# Swapping side chains on a minibinder for a bacterial carrier domain

A serine in an Asp-Ser-Leu motif, at the start of a helix, is the landmark of this site on the target, a bacterial carrier domain-containing protein.

Target sequence: MTANNSDNPVVDVKEKVRAFVLEYAAGKGLTEVKDDEPLLTTNIIDSLGSFRMIAFLEETFPLTIEDTDMVPENFQTLNDIESFVAGKLGKASDVAEQTPQPAPATAS

The 72-residue starting binder: NSFPAFAYAAVYAMFERAIAIRRLVRRVIREHPDADAETALRIVVDYLRENGFYSPDVERFVRVSIKKELAQ

The predicted pose of the binder on its target:
């Protein structure tokens, strides 16, 4: 599919995590998850899911999640997780974080 | 109000368990400096089973934690 090589981990963080969430929560009937949808307080990711998610992140990205990182604001939404991962990787992609955030904010 | 507070309390409790398991991993590695990853995993997993925290997802979390710790 994406034969153009890895889209590098930082660029794909949100989509990799979305795929994880959808797979984990498929039994709960979840077929889509928005970028700003709460994952933890809604129990989309429950206690066992949080262990699996932390392991997934540490296996998928070259980062270590410290004890002090384990707080809701780092993992509550796909956007939060993306920001957290990018910060831990030290902006592994030098381009990705600065520029555009135009994405979805202003369509209405 | 109280609904959001309950939800956040449960989330913090989830993470407190993960932190506690990470502390256990670090303790096992410190107390068994010659143990390889499999031996450390077995020690941690045995403790988790005794305390009702075992599952494959938790074991995977422990395995990753051990690898990260030994890589330091």
């Amino acid at each position: 599919m994406t034969a153009n090589n890895s889209d590098n981990p930082v660029v794909d963080v949100k989509e990799k995590v979305r795929a994880f969430v959808l797979e984990y929560a498929a039994g709960k009937g979840l077929t889509e998850v928005k970028d700003d949808e709460p994952l933890l307080t809604t129990n989309i990711i429950d206690s066992l899911g949080s262990f699996r998610m932390i392991a997934f992140l540490e296996e998928t990205f070259p980062l270590t999640i410290e004890d002090t990182d384990m707080v809701p604001e780092n993992f509550q939404t796909l956007n939060d997780i993306e920001s957290f991962v990018a910060g831990k990787l030290g902006k592994a992609s030098d381009v990705a974080e600065q520029t555009p955030q135009p994405a979805p904010a202003t369509a209405s | 109000n109280s609904f959001p507070a309950f939800a956040y309390a449960a989330v913090y409790a989830m993470f407190e368990r993960a932190i506690a398991i990470r502390r256990l991993v670090r303790r096992v590695i410190r107390e068994h400096p010659d143990a390889d990853a499999e031996t450390a995993l077995r020690i941690v997993v045995d403790y988790l089973r005794e305390n009702g925290f075992y599952s494959p997802d938790v074991e995977r979390f422990v395995r990753v934690s051990i690898k990260k710790e030994l890589a330091q």

The binder laid helices 1 and 3 across that serine, target S47, and the hydrophobic surface beside it. All structures here were modeled, so read every effect on binding as a prediction rather than a measurement. Each step began from the reference, the best design so far, and residues belong to the binder unless marked as the target's.

## Step 1: V58A

What V58A did to predicted binding was weaken it. This helix 3 position still touched target F51, while K68 lost a hydrogen bond to the backbone of target E58. The contacts offered no clear cause.

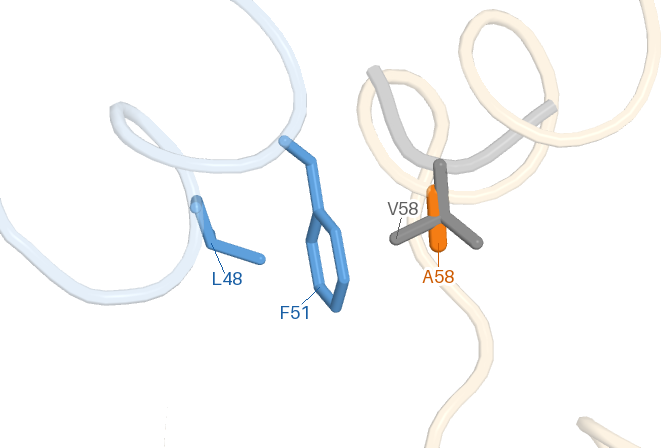
V58A beside target L48 and F51, with the old side chain gray, the new one orange and target residues blue. Only one of the repeated predictions is pictured each time, with dashes for its possible hydrogen bonds; a bond that most other predictions lack is treated as absent in the text.

## Step 2: R22N and R60N

With R22N and R60N, the binder's modeled hold loosened sharply. In helix 1, R22 had reached target E58, M70 and the I65 backbone; asparagine hydrogen-bonded to target D67 instead. In helix 3, position 60 lost its salt bridge to target E59. Both replacements probably lacked the reach.

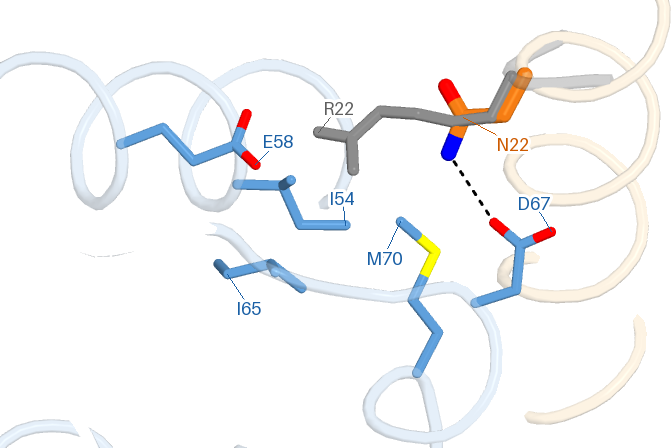
R22N with target E58, I65, D67 and M70.

## Step 3: M14L and K68N

After M14L and K68N, the complex was predicted to form far less readily. In helix 1, L14 kept target S47 but lost target D46. In helix 3, N68 traded hydrogen bonds with the backbone of target E58 and L63 for one to that glutamate's side chain. Either swap could have been responsible.

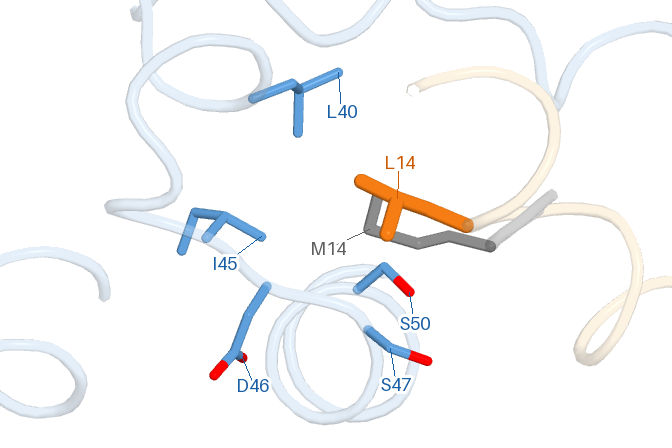
M14L near target D46 and S47.

## Step 4: Y8F and R60E

The computed interaction of the Y8F/R60E variant lost strength against the reference. F8, in helix 1, kept target T41 but left target P72. E60 replaced the salt bridge to target E59 with neighboring negative charges, a plausible penalty.

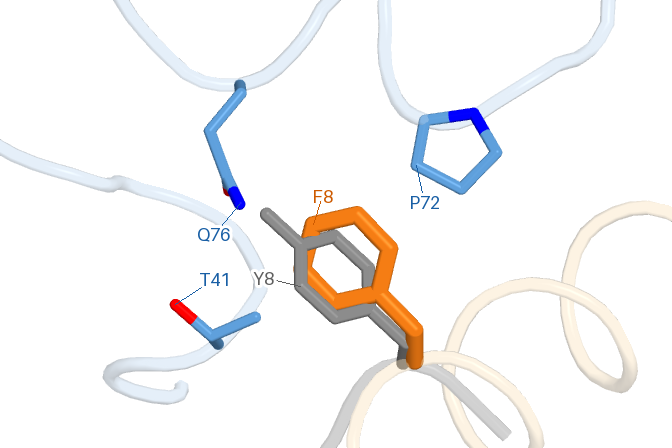
Y8F with target T41, P72 and Q76.

## Step 5: R22A

What R22A did was weaken predicted binding. Alanine only grazed the target, giving up the salt bridge to target E58 and the hydrogen bond to the target I65 backbone. K68 shifted to take both partners, apparently without making up for the arginine.

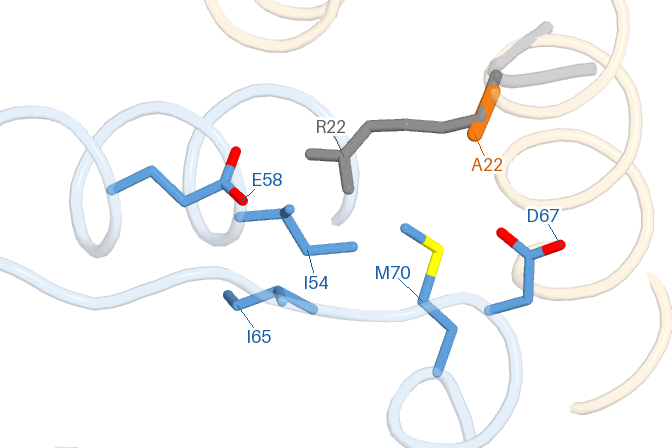
R22A with target E58, I65, D67 and M70.

## Step 6: R60Y

With R60Y, the modeled hold tightened. Arginine had paired with target E59 but sat near positively charged target R52. Tyrosine lay against target R52, A55 and E59 and hydrogen-bonded to the last, probably adding packing while easing repulsion. This became the reference.

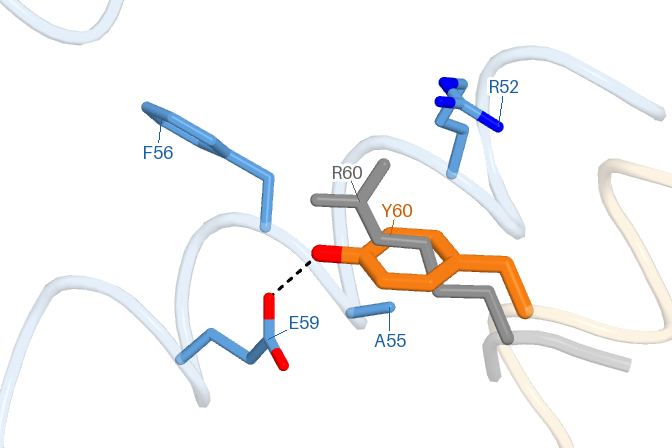
R60Y among target R52, A55 and E59.

## Step 7: F15N and R26G

After F15N and R26G, the complex was expected to form far less readily. F15, in helix 1, had nestled among target L40, I54, M70, V71, P72 and F75; polar asparagine kept only the methionine. Farther along, G26 gave up the salt bridge to target D67 and may have destabilized the helix.

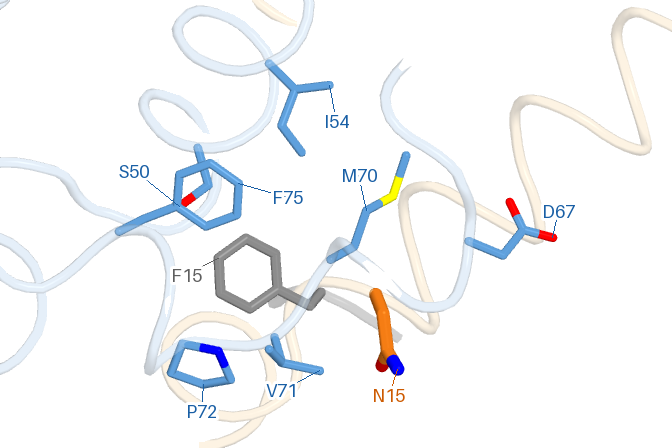
F15N facing target I54, M70, V71, P72 and F75.

## Step 8: A18F and D57N

The computed interaction of the A18F/D57N variant lost a great deal of strength. In helix 1, F18 spread from target F51 to target S50, I54 and M70, but F15 and R17 each lost a contact, suggesting crowding. In helix 3, neutral N57 dropped a salt bridge to target R52.

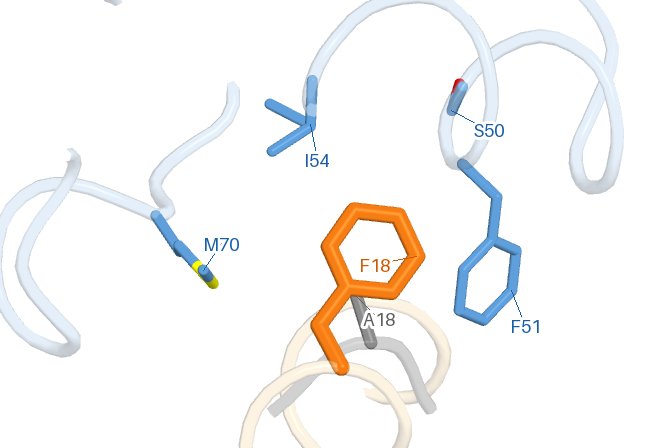
A18F with target S50, F51, I54 and M70.

## Step 9: I19A and K68N

What I19A and K68N did to predicted binding was weaken it. Position 19, in helix 1, lost target M70, as did R22. N68 again missed the backbone of target E58 and L63, hinting that lysine's length mattered, though K68N was never tried alone.

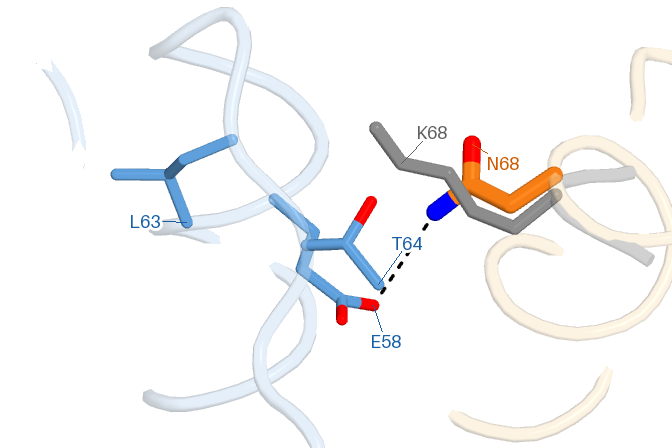
K68N near target E58, L63 and T64.

## Step 10: A10R and V58A

With A10R and V58A, the modeled hold tightened. A10, in helix 1, had no lasting contact, whereas arginine hydrogen-bonded to the backbone of target T41 and leaned on target N43. A58 stayed on target F51. Since V58A alone had hurt earlier, A10R was the likelier contributor, although the background had changed. Both were carried forward.

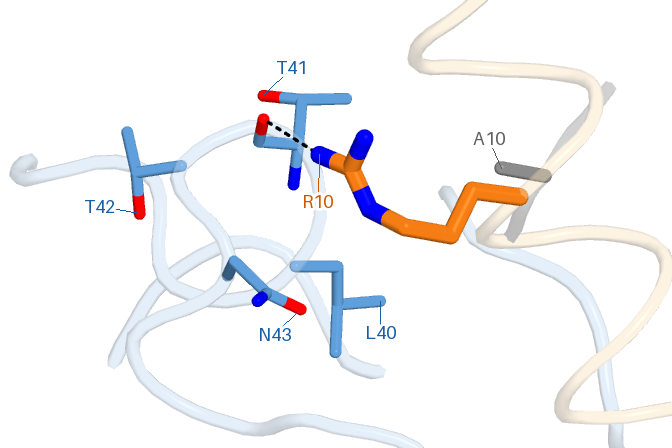
A10R beside target T41 and N43.

## Step 11: A18L, I21T, D57E and Y60R

After A18L, I21T, D57E and Y60R, the complex was predicted to form more readily. L18 covered target S50, F51 and I54, and T21, a turn along helix 1, kept target F51. E57 still touched target L48 and R52 but lost its salt bridge, while R60 regained its mixed charge contacts.

Better filling by leucine may have outweighed giving up the tyrosine, but no swap was isolated. All four entered the reference.

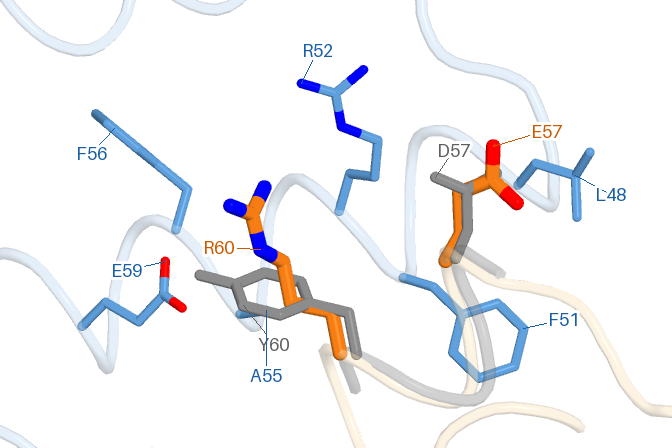
Y60R and D57E with target L48, R52, A55 and E59.

## Step 12: Y8W and F61M

The computed interaction of the Y8W/F61M variant fell far below the reference. W8 still met target Q76 but lacked tyrosine's hydrogen bond to it. In helix 3, F61 had covered target F51, I54 and M70; methionine touched target S47 and F51, possibly leaving the hydrophobic center underfilled.

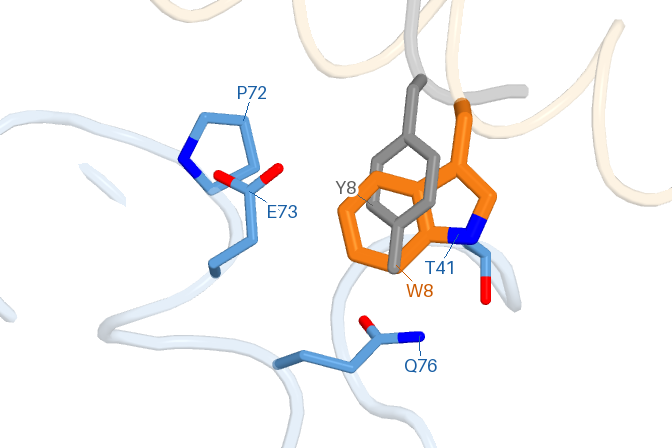
Y8W with target T41, P72 and Q76.

## Step 13: L18Q

What L18Q did was greatly weaken predicted binding. Glutamine hydrogen-bonded to target S50 and the target S47 backbone, but left target I54. R17 and T21 came off target F51, and R22 switched from target E58 to target D67. A polar amide seemed poorly suited to this largely hydrophobic spot.

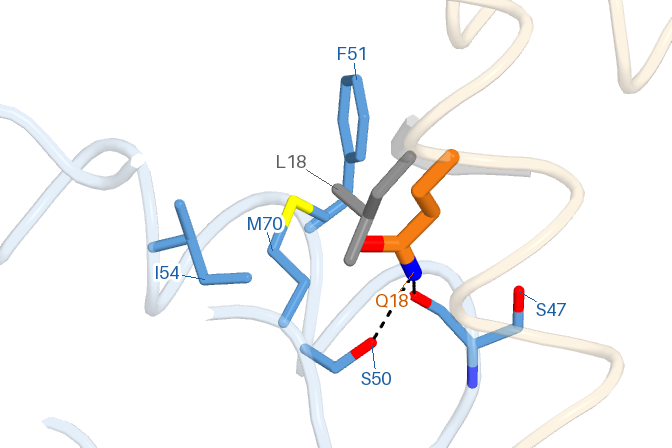
L18Q among target S47, S50, F51 and I54.

## Step 14: F15L

With F15L, the modeled hold was essentially unchanged. Leucine kept target V71 and P72 but lost target L40, M70 and F75. L18 picked up that methionine, perhaps compensating. The reference retained F15.

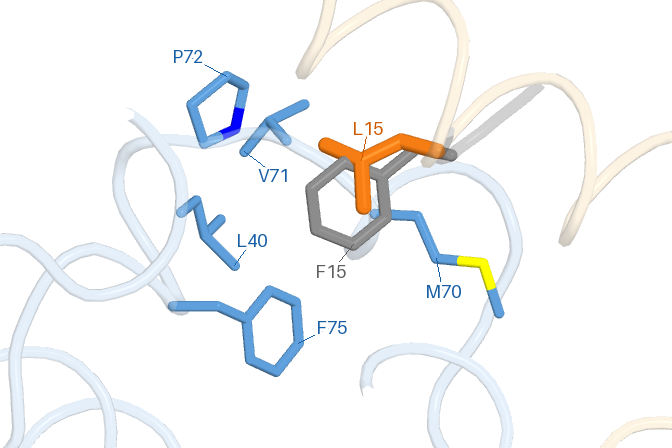
F15L facing target L40, M70, V71, P72 and F75.

## Step 15: Y12A and R23K

After Y12A and R23K, the complex was expected to form about as readily. These helix 1 swaps removed packing against target P72 and a salt bridge to target D67, respectively. Other binder residues also served both partners, which may explain the tolerance. Neither swap was kept.

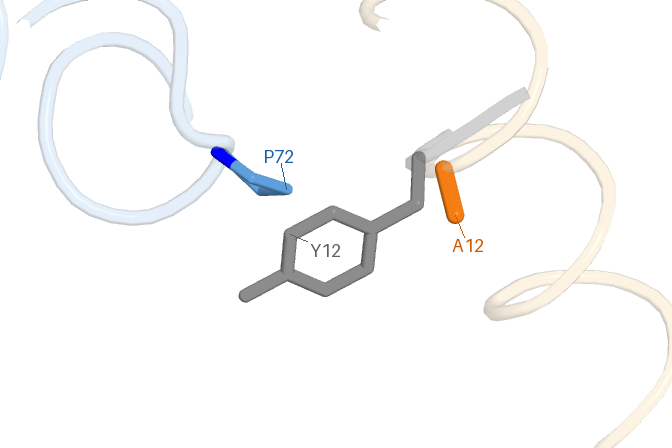
Y12A beside target P72.

## Step 16: T21K

The computed interaction of the T21K variant lost much strength against the reference. Threonine had rested on target F51, whereas lysine found no stable partner. R17 also left that ring, and L18 lost target S50 and I54, so the long, charged side chain probably disturbed nearby packing.

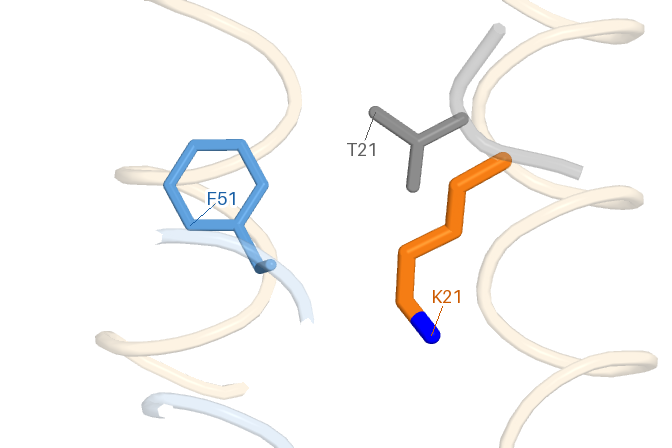
T21K beside target F51.

## Step 17: F15V, L18W, T21I and R26K

What F15V, L18W, T21I and R26K did to predicted binding was weaken it. V15 lost target L40 and F75, while W18 added target M70 and F75 and a hydrogen bond to target S50. I21 and K26 preserved the earlier contacts. Shifting bulk from position 15 to 18 may have been an uneven trade.

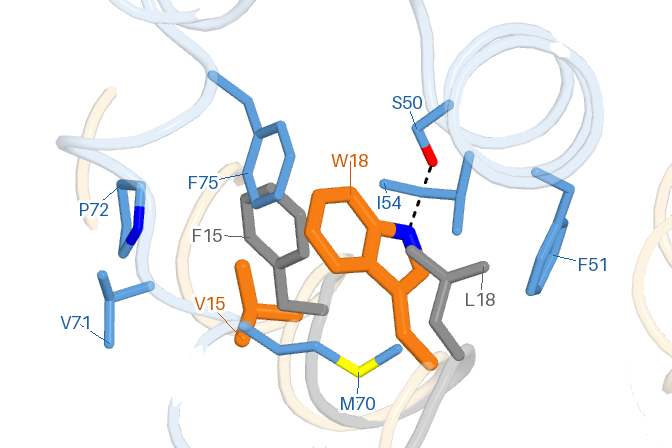
L18W and F15V with target S50, F51, M70, P72 and F75.

## The best design

The step 11 reference was best overall, with far stronger predicted binding than the start. It carried A10R, A18L, I21T, D57E and V58A.

Final sequence: NSFPAFAYARVYAMFERLIATRRLVRRVIREHPDADAETALRIVVDYLRENGFYSPEAERFVRVSIKKELAQ

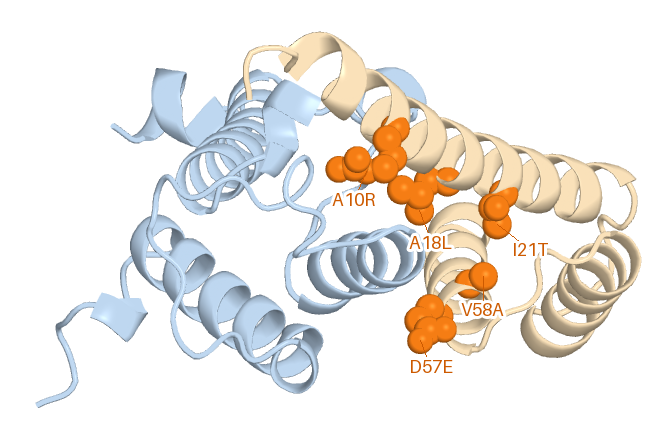
The final complex, with the target pale blue, the binder pale orange and side chains changed from the start as orange spheres.

## What this target wants

The predictions favored hydrophobic cover over target F51, I54, M70 and P72: phenylalanine or leucine at binder position 15, leucine at 18, threonine or isoleucine at 21, and phenylalanine at 61. Around that center they favored long, basic side chains reaching the target's backbone, namely R22 and probably R10 and K68. Tyrosine beat arginine at 60 in the only direct comparison, although the best design carried arginine.

The clearest things to avoid were glutamine at 18, lysine at 21 and shortening R22. Combined swaps also cast doubt on aromatics at 18, asparagine at 15, glutamate at 60 and replacing Y8 or F61.